Scientist: The target is a bacterial hydrogenase formation chaperone of the HypC/HybG/HupF family.

Target sequence: MCVAVPGKIVAIDESLMATVDFGGSSRDVSVSLLNSPAVGDYVIVHAGFALHKVDPKEAEQTIELMASILNEPSRPE

Starting minibinder: MRELVLLMGRVLQGKGNRILRRAGNRLERMAEHAGKMEILRAIEEAERIAREEGDEFAADTLIILRRAFEQYIADGNDEKLRNSIEALARA

Colleague: Every structure and outcome here is computed, so the rankings reflect predicted interface scores rather than measured affinities.

Scientist: What happens with leucine in place of Asp60, threonine in place of Ile64 and tyrosine in place of Ala68, all in binder helix 4?

Colleague: That variant is inferior to the start by the score. Originally, Asp60 hydrogen-bonds to target His46, Ile64 rests against target Ala47 and Phe49, and Ala68 grazes target Leu33. The variant has no reliable placement, and the effects of the swaps cannot be separated.

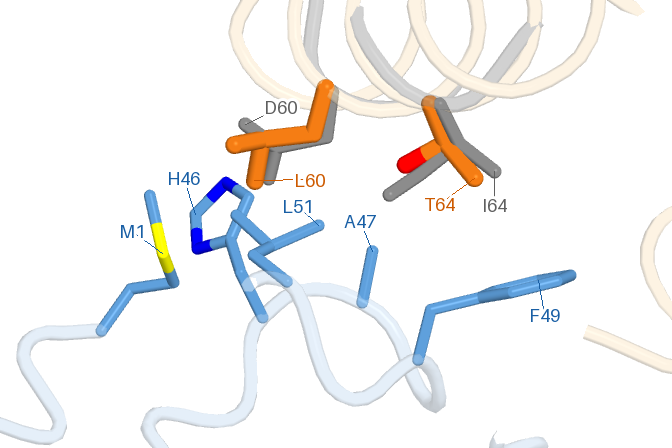
Leucine in place of Asp60 and threonine in place of Ile64, overlaid on the earlier pose, with old side chains gray, new ones orange, and target residues including His46, Ala47 and Phe49 blue. Each close-up shows one of several predicted models, with close polar atoms joined by dashes; the discussion ignores those that don't recur across predictions.

Scientist: And glycine in place of Lys80, in helix 5?

Colleague: The modelled interaction gets weaker. Lys80 only brushes target Ser32, Leu34 and Asn35, yet with glycine the pose is uncertain. Those light contacts may matter, or glycine may loosen the helix.

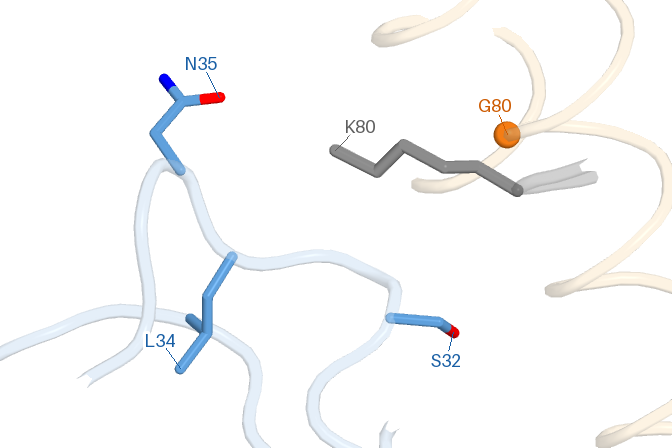
Glycine in place of Lys80, near target Ser32, Leu34 and Asn35.

Scientist: What about alanine in place of Ser84, a turn further along?

Colleague: By the score, it is inferior to the start. Serine hydrogen-bonds to target Ser32, and alanine lacks the hydroxyl to do so. That loss is a plausible cause, though there is no dependable pose to inspect.

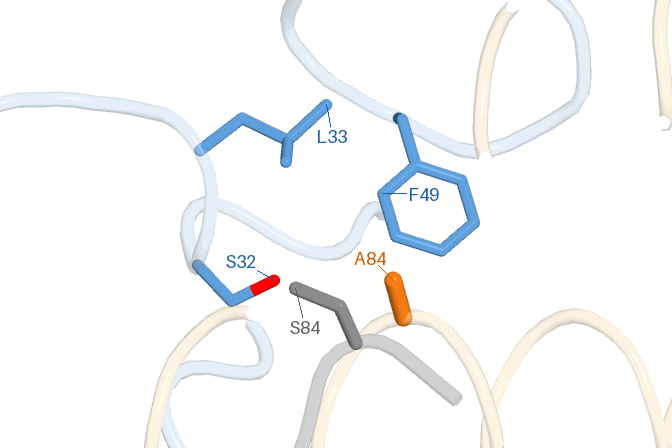
Alanine in place of Ser84, overlaid on the earlier pose beside target Ser32, Leu33 and Phe49.

Scientist: How does isoleucine in place of Leu88 fare, also in helix 5?

Colleague: It weakens the modelled interaction. Leu88 lies against target Phe49, while the variant cannot be placed with confidence. Isoleucine is the same size but branches closer to the backbone, which suggests that shape matters beside this ring.

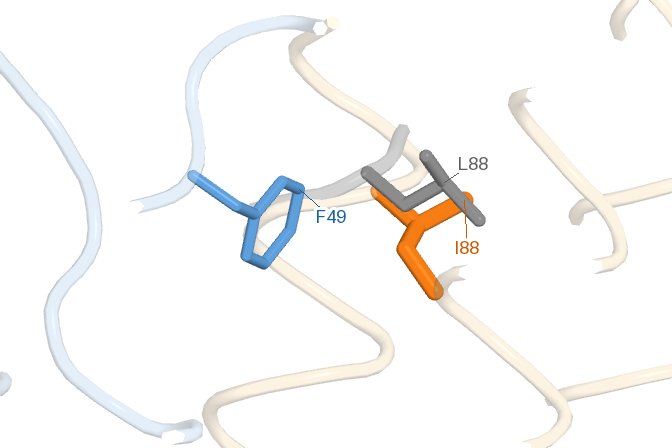
Isoleucine in place of Leu88, beside target Phe49.

Scientist: Back in helix 4, what does methionine in place of Ile64 do?

Colleague: The variant is inferior by the score. Isoleucine offers target Ala47 and Phe49 a compact hydrophobic surface. The longer, more flexible methionine may fit less neatly, but its contacts are too uncertain to describe.

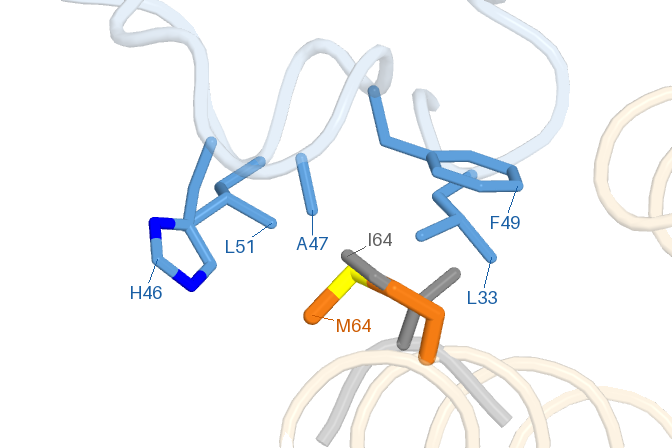
Methionine in place of Ile64, near target His46, Ala47 and Phe49.

Scientist: And threonine in place of Gln71, further along that helix?

Colleague: The modelled interaction is weaker than at the start. Gln71 hydrogen-bonds to the backbone of target Ser32 and Leu33 and leans on Leu33. No trustworthy pose emerges with threonine, whose short, branched side chain may not reach that backbone.

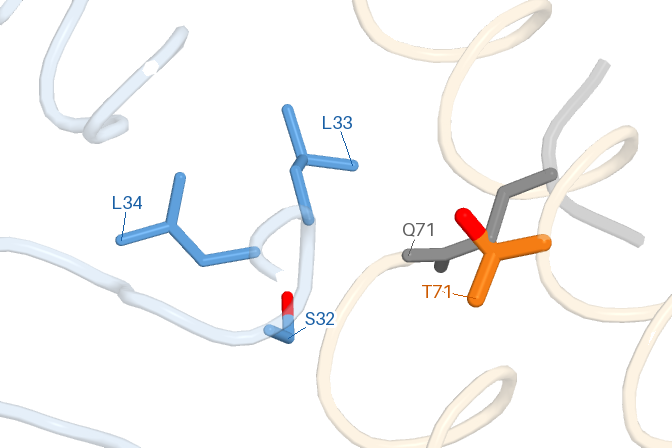
Threonine in place of Gln71, near target Ser32, Leu33 and Leu34.

Scientist: What about asparagine in place of Gln71?

Colleague: This variant is superior by the score and becomes the running best. Asparagine keeps the hydrogen bond to the target's Leu33 backbone, while giving up the Ser32 bond and the packing against Leu33. The contacts alone do not explain the gain. Perhaps a shorter amide reaches the backbone with less flexibility to lose.

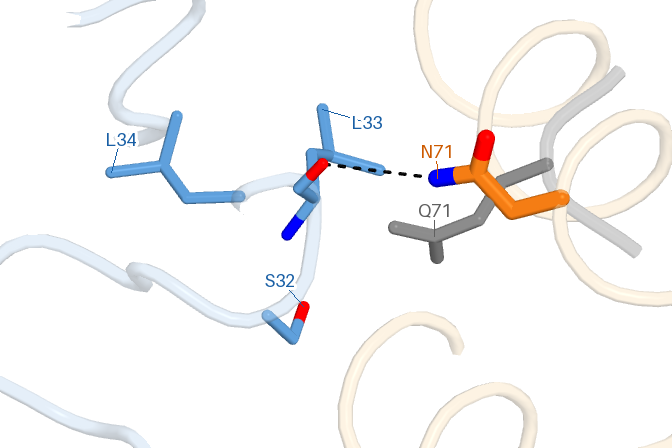
Asparagine in place of Gln71, near target Ser32, Leu33 and Leu34.

Scientist: With Asn71 carried forward, how does valine in place of Leu88 do?

Colleague: The modelled interaction gets weaker. Leucine reaches target Phe49, whereas valine leaves the binder's placement in doubt. Valine and isoleucine both branch at the beta carbon, which may suit this helical site less well than leucine's more distant branch.

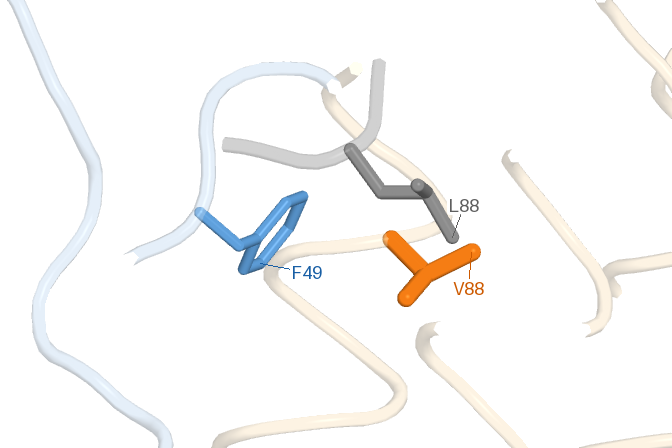
Valine in place of Leu88, beside target Phe49.

Scientist: And isoleucine in place of Arg67, in helix 4?

Colleague: It is inferior to the running best by the score. Arginine lies against target Leu33 and Leu51 and hydrogen-bonds to the Leu51 backbone. Isoleucine retains only the Leu33 contact, and binder Asn83 also loses touch with target Ser15. The position seems to need both reach and a hydrogen-bond donor.

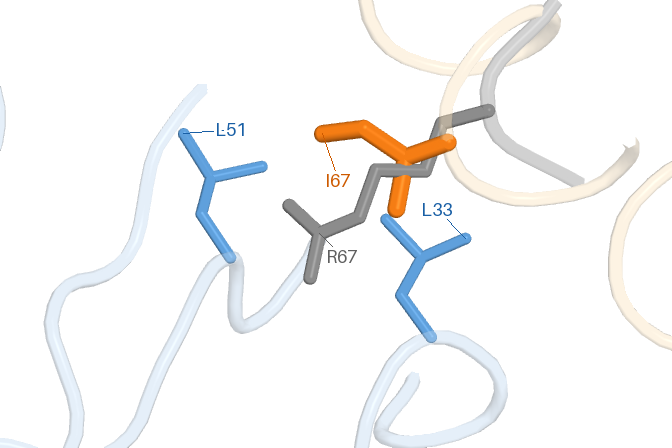
Isoleucine in place of Arg67, with target Leu33 and Leu51.

Scientist: What comes of glutamine in place of Ala87, in helix 5?

Colleague: That swap makes the modelled interaction weaker. Alanine's methyl group sits against target Phe49, and the variant has no reliable pose. A larger side chain may be hard to accommodate so close to the ring.

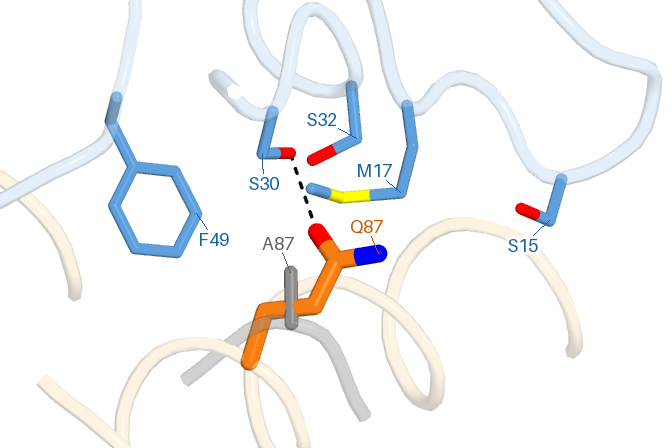
Glutamine in place of Ala87, near target Met17, Ser30 and Phe49.

Scientist: How about leucine in place of Asn83, a turn earlier?

Colleague: The modelled interaction gets far stronger, making this the running best. Asparagine touches target Ser15, and leucine keeps that contact while also reaching Leu16 in a target strand. Exchanging a polar amide for a hydrocarbon probably lets the two leucines shield each other from water.

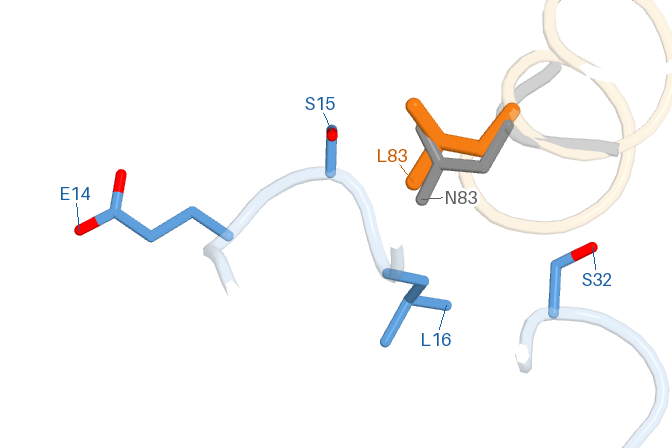
Leucine in place of Asn83, near target Glu14, Ser15 and Leu16.

Scientist: Now that the binder has Asn71 and Leu83, what does methionine in place of Ile64 do?

Colleague: It is again inferior by the score. Here isoleucine contacts target Phe49, while methionine spreads across His46, Phe49 and Leu51. Binder Lys80, meanwhile, loses its packing against target Leu16. The longer side chain may disturb the fit elsewhere.

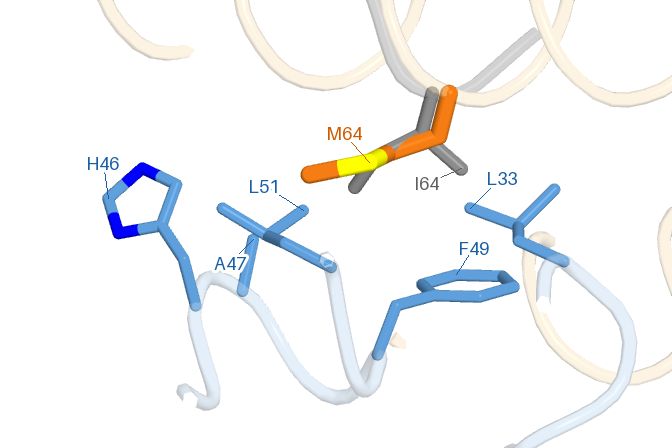
Methionine in place of Ile64, with target His46, Phe49 and Leu51.

Scientist: And lysine in place of Asp60?

Colleague: The modelled interaction weakens. Both side chains touch target His46 and hydrogen-bond to it, but in the variant, binder Lys80 loses its bond to the target's Leu34 backbone. The reversed charge or added length could be responsible, and the local contacts do not settle which.

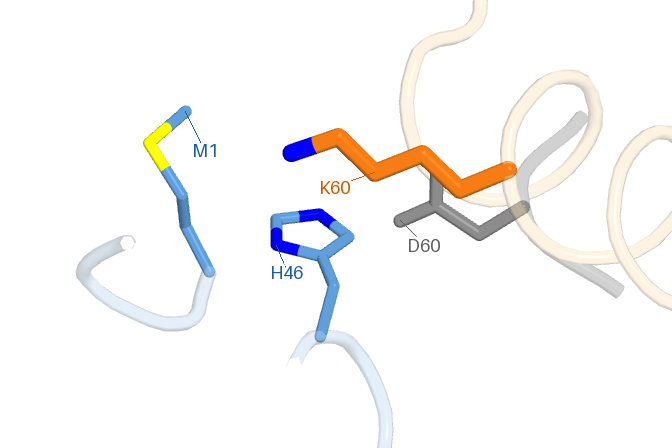
Lysine in place of Asp60, near target Met1 and His46.

Scientist: What about combining methionine in place of Ile63 in helix 4, arginine in place of Lys80, and glutamine in place of Ala91 at the binder's tail?

Colleague: The combination is superior by the score, and all three swaps enter the running best. Ile63 has no consistent target contact, whereas methionine meets target Leu51. Lys80 touches target Leu16 and bonds to the Leu34 backbone. Arginine leaves Leu16 but hydrogen-bonds to the backbone of target Ser32, Leu33 and Leu34, and to Asn35. Gln91 settles against target Ala47, which alanine only skims. Arginine's broad, donor-rich tip looks well suited to that loop, but no swap can take the credit alone.

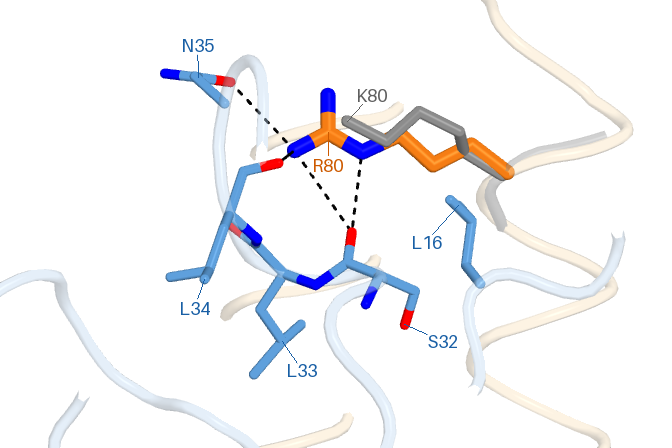
Arginine in place of Lys80, with target Leu16, Ser32, Leu33, Leu34 and Asn35.

Scientist: On that design, how does phenylalanine in place of Ile64 fare?

Colleague: By the score, it is inferior. Where isoleucine touches target Phe49, the ring meets His46, Ala47, Phe49 and Leu51, and binder Gln91 also gains contact with Phe49. As with methionine, wider contact brings no benefit, suggesting that isoleucine's compact shape fits better.

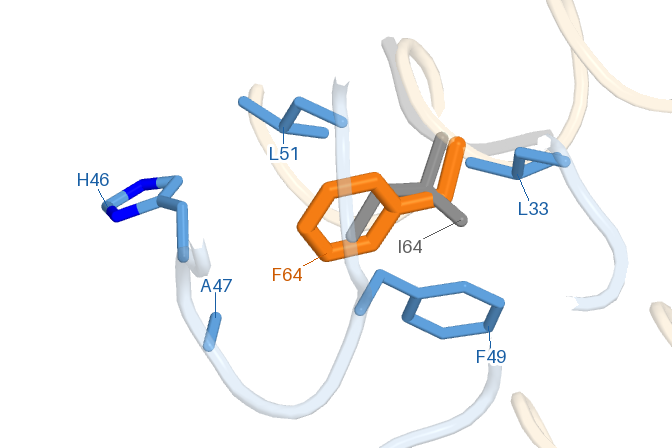
Phenylalanine in place of Ile64, among target His46, Ala47, Phe49 and Leu51.

Scientist: And isoleucine in place of Ala87?

Colleague: The modelled interaction gets weaker. Isoleucine keeps the contact with target Phe49 and adds Met17 and Ser30. However, binder Arg80 loses its bonds to the target's Ser32 and Leu33 backbone, resting against Ser32 instead, and binder Gln91 parts from target Ala47. Together with the glutamine result, this suggests that bulk here disrupts the surrounding fit.

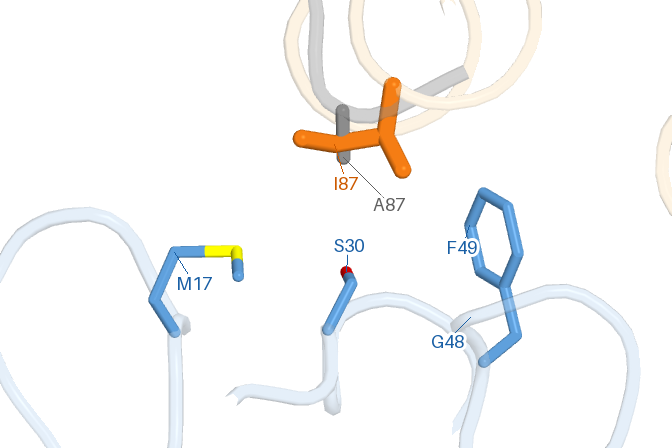
Isoleucine in place of Ala87, near target Met17, Ser30 and Phe49.

Scientist: What does phenylalanine in place of Ala68 do, in helix 4?

Colleague: That variant is far inferior by the score. Alanine hardly reaches target Leu33, while phenylalanine presses against Leu33 and Phe49, and binder Gln91 shifts from target Ala47 to Phe49. The ring may act as a wedge where the helix needs to lie close.

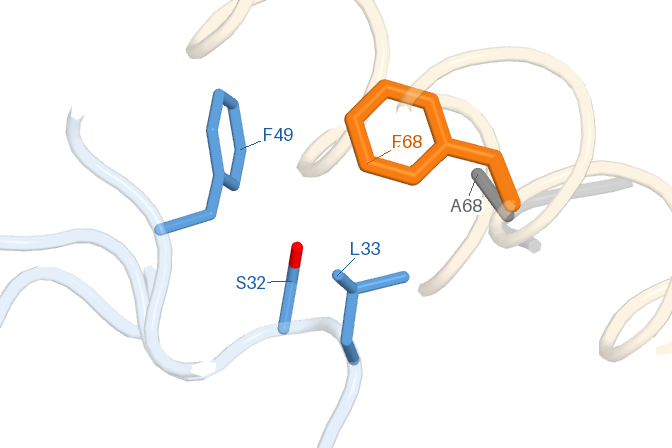
Phenylalanine in place of Ala68, near target Ser32, Leu33 and Phe49.

Scientist: How about tryptophan in place of Ser84?

Colleague: The modelled interaction becomes much weaker. The hydroxyl that bonds to target Ser32 is gone, and no convincing pose remains. Tryptophan is probably too large, and since alanine also scores worse, small size alone seems insufficient.

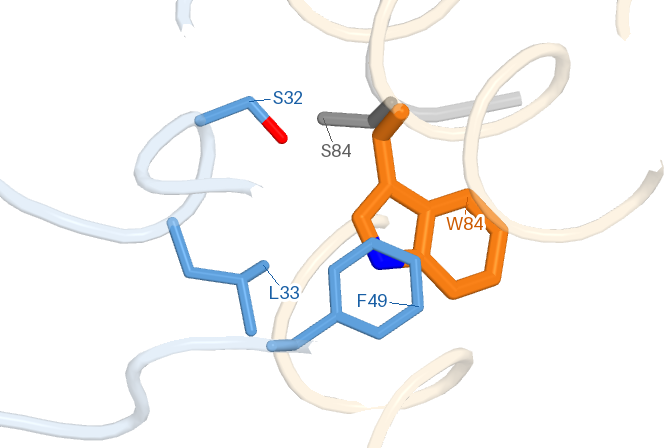
Tryptophan in place of Ser84, near target Ser32, Leu33 and Phe49.

Scientist: And serine in place of Asp60?

Colleague: The score is essentially unchanged, and the running best keeps Asp60. Serine preserves the hydrogen bond to target His46 without aspartate's packing against it. A negative charge thus appears unnecessary, and given the lysine result, a short polar side chain may be what matters.

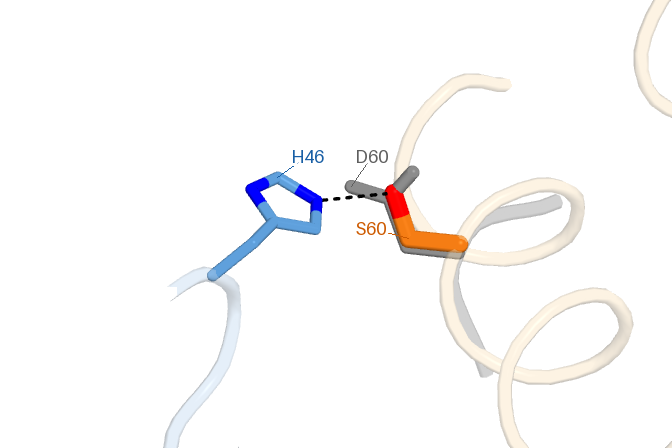
Serine in place of Asp60, beside target His46.

Scientist: Which design is best overall?

Colleague: It has methionine in place of Ile63, asparagine in place of Gln71, arginine in place of Lys80, leucine in place of Asn83 and glutamine in place of Ala91. It is far superior to the start by the score, and its interface is predicted with confidence.

Final sequence: MRELVLLMGRVLQGKGNRILRRAGNRLERMAEHAGKMEILRAIEEAERIAREEGDEFAADTLMILRRAFENYIADGNDERLRLSIEALARQ

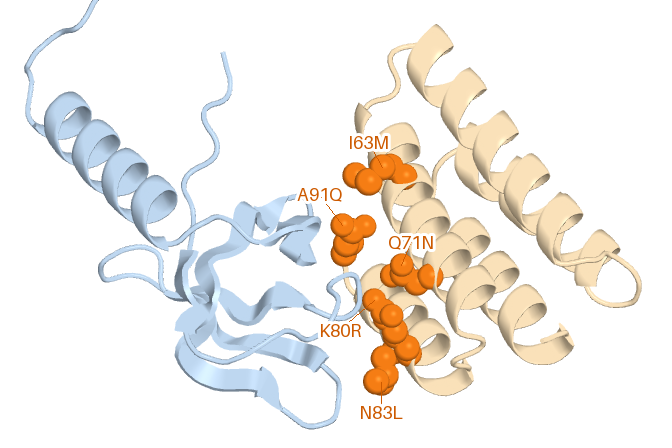
The whole final complex, with the target pale blue, the binder pale orange and side chains that differ from the start as orange spheres.

Scientist: So what does this target want from a binder?

Colleague: The predictions favor closely fitted hydrophobic side chains around target Phe49, supplied by binder Ile64, Ala87 and Leu88. They also favor leucine at binder position 83, against target Ser15 and Leu16, which gives the largest gain from a lone swap.

Along the target loop from Ser32 to Asn35, they favor hydrogen-bonding side chains of suitable length, namely binder Asn71 and Ser84. Binder Arg80 bonds there too, though it is supported only jointly with Met63 and Gln91, which meet target Leu51 and Ala47. Binder Arg67 provides a long donor for the target's Leu51 backbone, and either aspartate or serine at position 60 suits target His46.

The predictions argue against bulk at binder positions 68, 84 and 87, methionine or phenylalanine at 64, beta-branched residues at 67, 71 and 88, glycine at 80 and lysine at 60. Around target Phe49 especially, a side chain that touches more of the target can still weaken the modelled interaction.